# Editing a nanobody against a HicA family toxin

The target is a type II toxin-antitoxin system HicA family toxin from Chloroflexota: MGQKEKIIAQIRQNPQKVTFSTLEKLLTWYQFDKRPGKGSHFIFKRRTASRTFRFTIVKPHGGRKYVSAEAVDEVLQAVDELEALGLGLQD

The starting binder is a 126-residue nanobody (VHH): QVQLQESGGGLVMTGGSLRLSCAVSGRYLDALNVAWFRQAPGKEREFVSGMLLRDGSTYSADSVKDRFTISRDKTKNTVYLQMNSLKPEDTAVYYCAAVYGSFPGGIFSPGFLAYWGQGTQVTVSS

Residues are numbered sequentially along each chain, without an antibody numbering scheme. The structures and binding effects described here, however plausible, are computed predictions and have not been measured.

The site is mostly helical, with target M1, E5, A9, R12 and Q13 on one side and target D80 to L85 on the other. The binder's CDR1 rests Y28 and A31 against target A84. In its CDR3, Y100 covers target D80, E83 and A84, Y115 hydrogen-bonds to target D80, and F112 lies across target M1, E5, K6 and A9.

Each design edits the best binder so far, called the reference, and is compared with it.

## 1. Positions 106 and 111

The model suggests that G to Y at position 106, with G to A at position 111, raises affinity. Glycine 106 has no lasting contact, whereas the tyrosine lays its ring against target M1 and E5. Binder position 111 grazes target A9 and Q13 before and after. The added surface may explain the gain, though replacing glycines could also stiffen CDR3. This design becomes the reference.

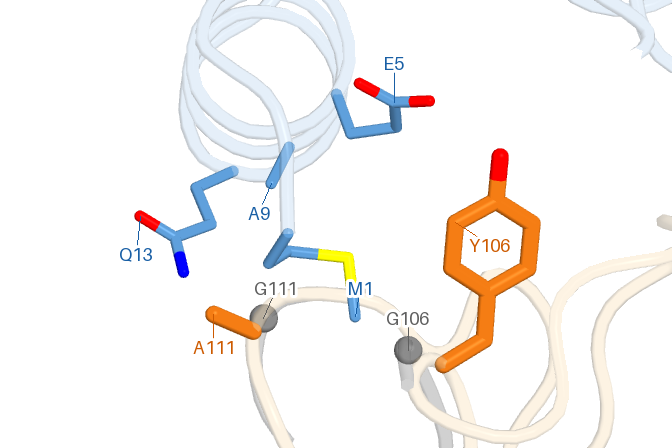
G to Y at 106 and G to A at 111, with old side chains gray, new ones orange and target M1, E5, A9 and Q13 blue. Throughout, dashed lines are the polar contacts of just the one model drawn; some don't hold up in repeat predictions, and the text doesn't count them.

## 2. Positions 100, 102 and 103

With Y to R at position 100, S to H at position 102 and F to W at position 103, this design is a far weaker predicted binder. It cannot be placed reliably on the target. Of the edited residues, only Y100 holds a steady contact in the reference, so losing its ring is the likeliest cause. Arginine might seem suited to acidic target D80 and E83, but it does not rescue this combination.

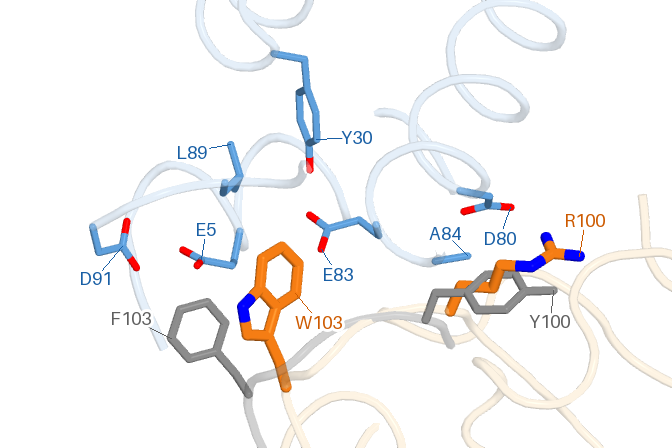
Y to R at 100 and F to W at 103, with target E5, D80, E83 and A84.

## 3. Positions 101 and 114

This design takes G to A at position 101 and A to G at position 114, and is predicted to be weaker. Binder position 101 still just brushes target E83. Removing the methyl group at 114 loosens contact with target R12, a plausible cost, and binder Q1 also leaves target Q77.

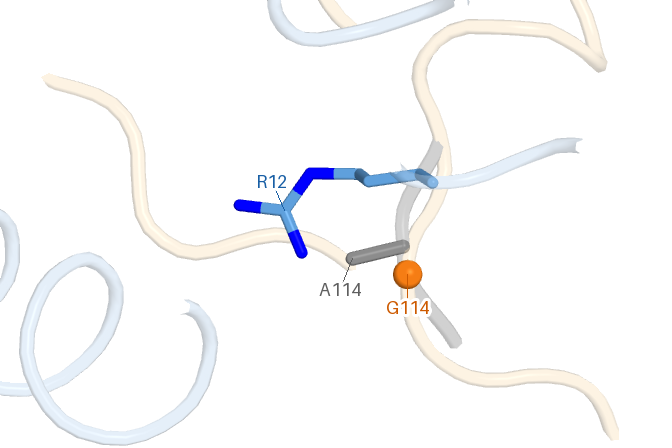
A to G at 114, with target R12.

## 4. Positions 28, 100, 106 and 114

With Y to N at position 28, Y to I at position 100, Y to F at position 106 and A to G at position 114, computed affinity comes out far behind. No dependable pose emerges. In the reference, binder Y28 covers target E81, A84 and L85, next to Y100. Removing both rings probably strips this patch of its cover, but all four edits alter contacting residues.

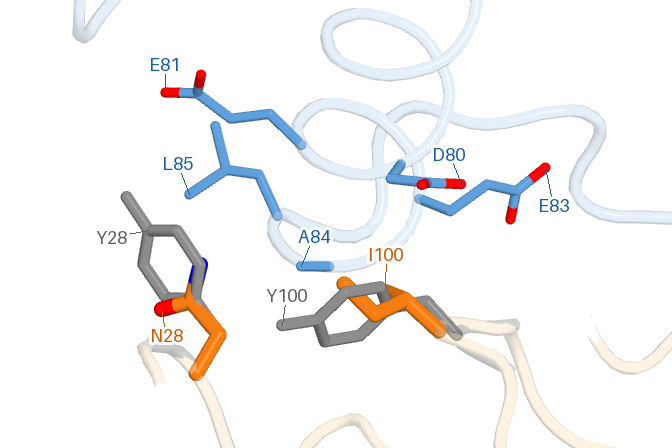
Y to I at 100 and Y to N at 28, overlaid on the reference pose with target D80, E81, E83, A84 and L85.

## 5. Positions 31, 100 and 111

According to the prediction, A to Y at position 31, Y to W at position 100 and A to S at position 111 make the binder much worse at holding the target. Its placement is uncertain. Binder A31 and Y100 both meet target A84 in the reference, so enlarging them together may overcrowd that spot.

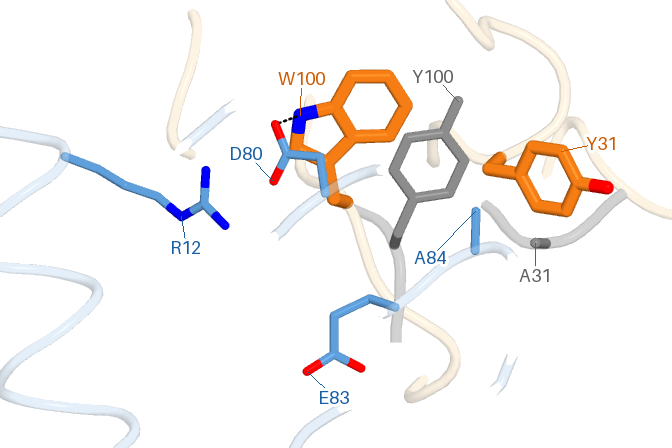
Y to W at 100 and A to Y at 31, with target R12, D80, E83 and A84.

## 6. Positions 54, 103 and 112

R to S at position 54, F to T at position 103 and F to L at position 112 give a binder predicted to be comparable to the reference. Leucine 112 keeps target E5 and A9 but gives up M1 and K6. Binder Y106 also loses target M1, position 54 loses a faint touch on target A84, and position 103 stays unengaged. The ring at 112 appears dispensable, but the reference stands.

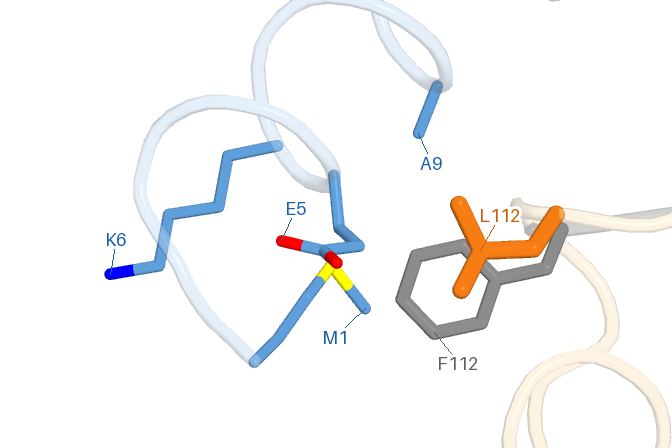
F to L at 112, with target M1, E5, K6 and A9.

## 7. Positions 103, 105, 112 and 113

The model suggests that F to T at position 103, G to S at position 105, F to L at position 112 and L to M at position 113 together raise affinity. Binder L112 again sits on target E5 and A9, and M113 just reaches target R12. Meanwhile binder S105 and Y106 lose target M1, and A114 loosens from target R12.

These contacts do not explain the gain. Comparison with design 6 points to S105, M113 or keeping R54. This design becomes the reference.

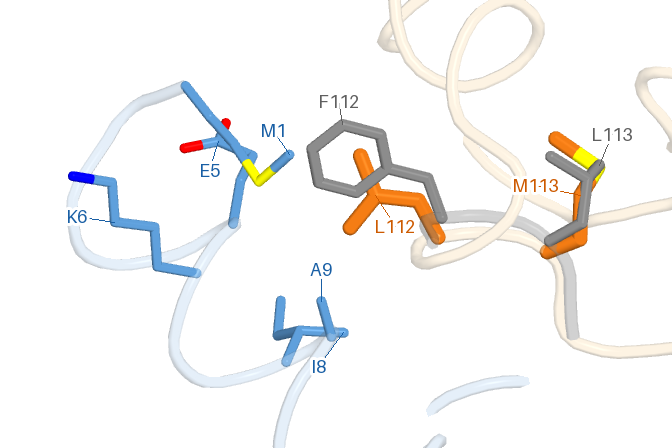
F to L at 112 and L to M at 113, with target M1, E5, K6, I8 and A9.

## 8. Positions 111, 114 and 115

With A to V at position 111, A to L at position 114 and Y to H at position 115, the design is a far weaker predicted binder. It has no trustworthy pose. Both reference alanines skim target R12, where larger side chains may not fit. The shorter histidine may also miss the hydrogen bond from binder Y115 to target D80.

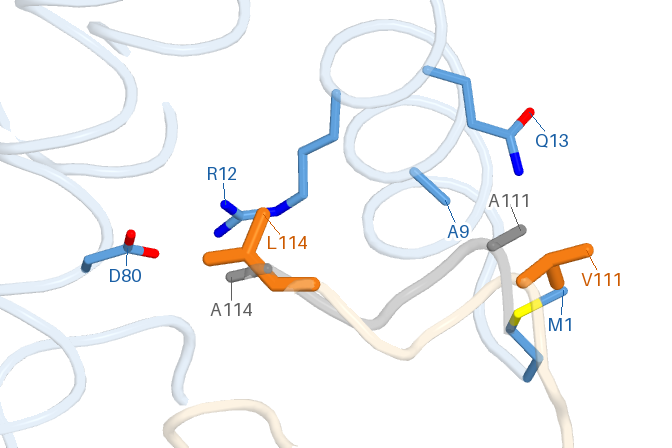
A to V at 111 and A to L at 114, with target M1, A9, R12, Q13 and D80.

## 9. Positions 109, 111 and 113

This design takes S to F at position 109, A to V at position 111 and M to D at position 113, and is predicted to be much weaker. The model cannot settle on a pose. The original residues only graze the target, 109 at M1, 111 at A9, R12 and Q13, and 113 at R12. Valine 111 is shared with design 8, which hints at limited room there without proving it.

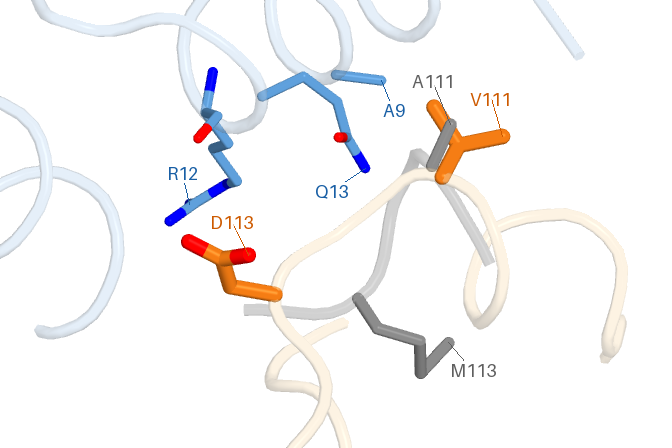
A to V at 111 and M to D at 113, with target A9, R12 and Q13.

## 10. Positions 28, 100 and 115

With Y to H at position 28, Y to F at position 100 and Y to V at position 115, computed affinity comes out behind. Phenylalanine 100 keeps the tyrosine's contacts with target D80, E83 and A84, suggesting that the ring does the packing. Histidine 28 retains target A84 but loses L85, and valine 115 gives up both packing and the hydrogen bond to target D80. Those losses are the likelier causes.

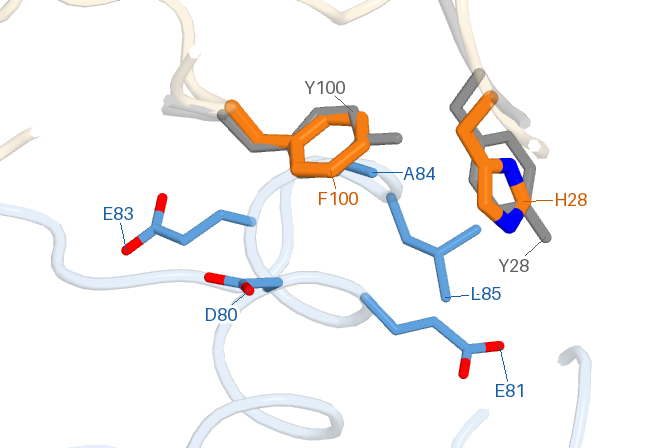
Y to F at 100 and Y to H at 28, with target D80, E81, E83, A84 and L85.

## 11. Positions 102 and 109

According to the prediction, S to R at position 102 and S to V at position 109 make the binder about equally good at holding the target. Valine settles more closely against target M1, a natural nonpolar pairing. The arginine brushes only target Q90, where the serine also brushes E83 and L89. Neither edit is kept here.

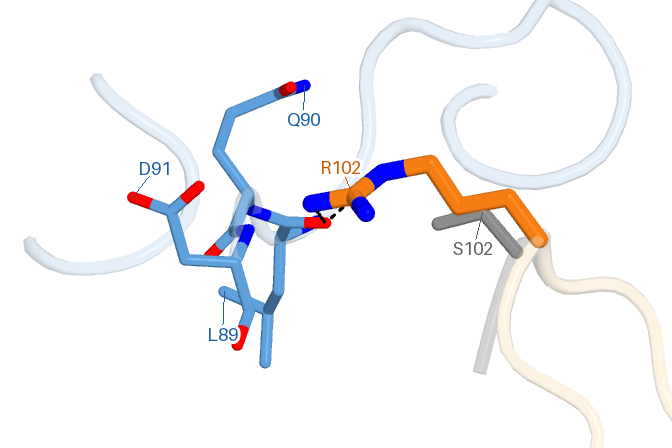
S to R at 102, with target L89, Q90 and D91.

## 12. Positions 109 and 112

S to V at position 109 and L to I at position 112 give a weaker predicted binder. Isoleucine contacts target M1 instead of E5 and A9. Binder Y106 also leaves target E5, although A114 regains target R12. Since V109, here only grazing target M1, is tolerated in design 11, isoleucine is the main suspect. Its branch near the backbone may fit the helix poorly.

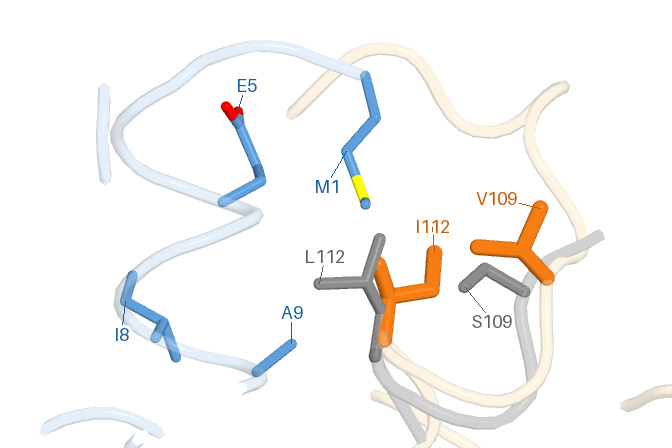
L to I at 112 and S to V at 109, with target M1, E5, I8 and A9.

## 13. Positions 53, 54 and 108

The model suggests that L to W at position 53, R to S at position 54 and F to L at position 108 lower affinity. Only binder R54's faint touch on target A84 disappears, and the other two positions have no lasting contact before or after. The contacts explain little, so a change in loop shape may be responsible.

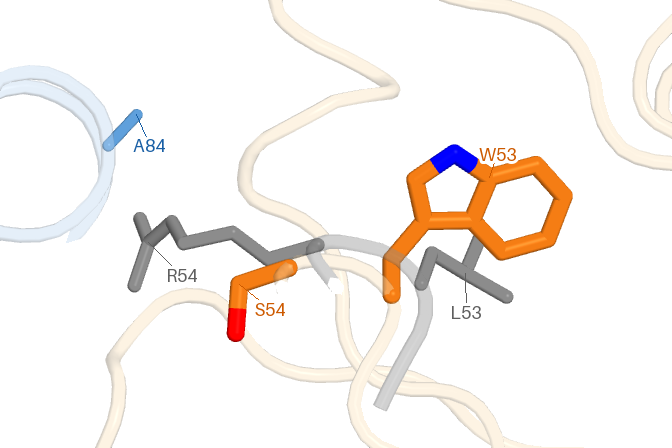
R to S at 54 and L to W at 53, with target A84.

## 14. Positions 52, 104 and 109

With L to R at position 52, P to I at position 104 and S to V at position 109, the design is a stronger predicted binder. Positions 52 and 104 remain unengaged, and 109 still only grazes target M1, so any benefit is probably indirect. Removing the proline might let CDR3 settle differently. This design becomes the reference.

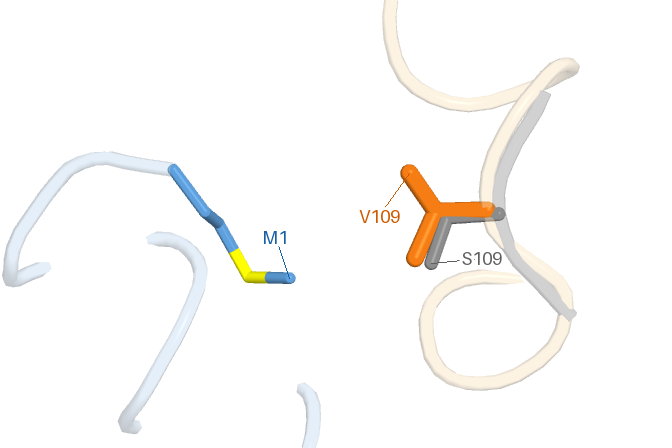
S to V at 109, with target M1.

## 15. Positions 56, 99 and 102

This design takes G to D at position 56, V to S at position 99 and S to R at position 102, and is predicted to be stronger. Positions 56 and 99 make no lasting contact. Arginine 102 skims target E83 to G86, where the serine skims E83 and L89.

Elsewhere, binder Y28 gains a hydrogen bond to target E81, and binder T103 now rests against and hydrogen-bonds to target E5. Hydroxyls suit these carboxylates and may account for the gain. R102 brings no gain in design 11, so context seems to matter. This design becomes the reference.

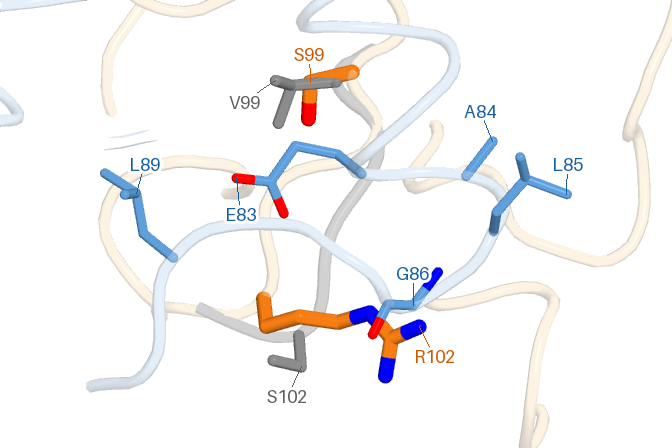
S to R at 102 and V to S at 99, with target E83, A84, L85, G86 and L89.

## 16. Positions 29, 102 and 105

With L to I at position 29, R to S at position 102 and S to D at position 105, computed affinity comes out far behind. Position 29 stays unengaged, and serine 102 gains a hydrogen bond to the backbone of target L89. Aspartate 105 keeps target M1 but loses the serine's hydrogen bond to target E5, and binder T103 no longer nestles against that glutamate. Repulsion between the two acids is a likely cause.

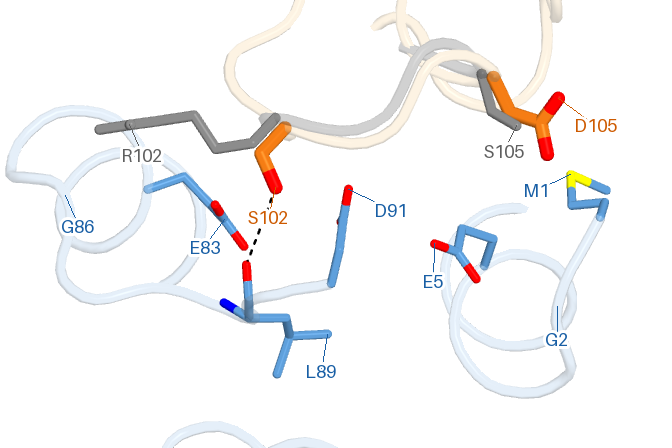
R to S at 102 and S to D at 105, with target M1, E5, E83, G86 and L89.

## What the predictions favor

Design 15 is the best overall and is predicted to bind far better than the start, with a confidently modelled interface. It carries the edits of designs 1, 7, 14 and 15.

Its sequence is: QVQLQESGGGLVMTGGSLRLSCAVSGRYLDALNVAWFRQAPGKEREFVSGMRLRDDSTYSADSVKDRFTISRDKTKNTVYLQMNSLKPEDTAVYYCAASYGRTISYIFVPALMAYWGQGTQVTVSS

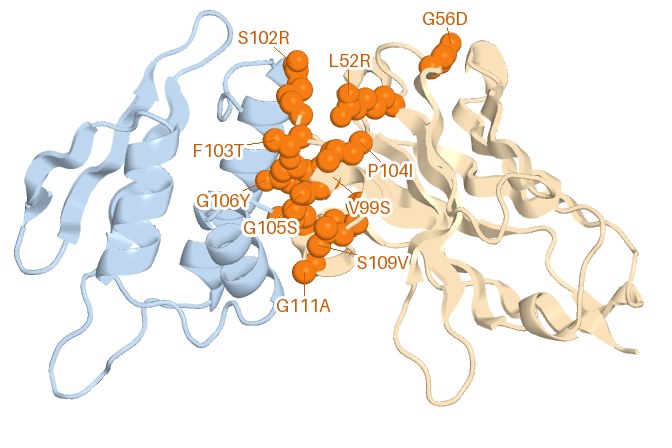
The final complex, with the target pale blue, the binder pale orange and side chains that differ from the start as orange spheres.

On the target's D80 to L85 patch, the predictions favor tyrosines at binder positions 28, 100 and 115, with a small alanine at 31. Rings cover the helix, while hydroxyls at 28 and 115 can reach target E81 and D80. Binder R27 adds a salt bridge to target E81.

Near the target's N-terminus, they favor small hydroxyl-bearing residues at binder 103 and 105 to hydrogen-bond with target E5, and tyrosine at 106 to lie against it. Nonpolar side chains complete the fit: valine at 109 on target M1, leucine at 112 across target M1, E5, I8 and A9, and alanine at 111 against target A9 and Q13.

Because every design combines edits, the cautions are inferences. The predictions argue against an acid beside target E5, isoleucine at binder 112, added bulk at 31 or 111, replacing alanine at 114, and losing the tyrosine-sized rings at 28, 100 and 115.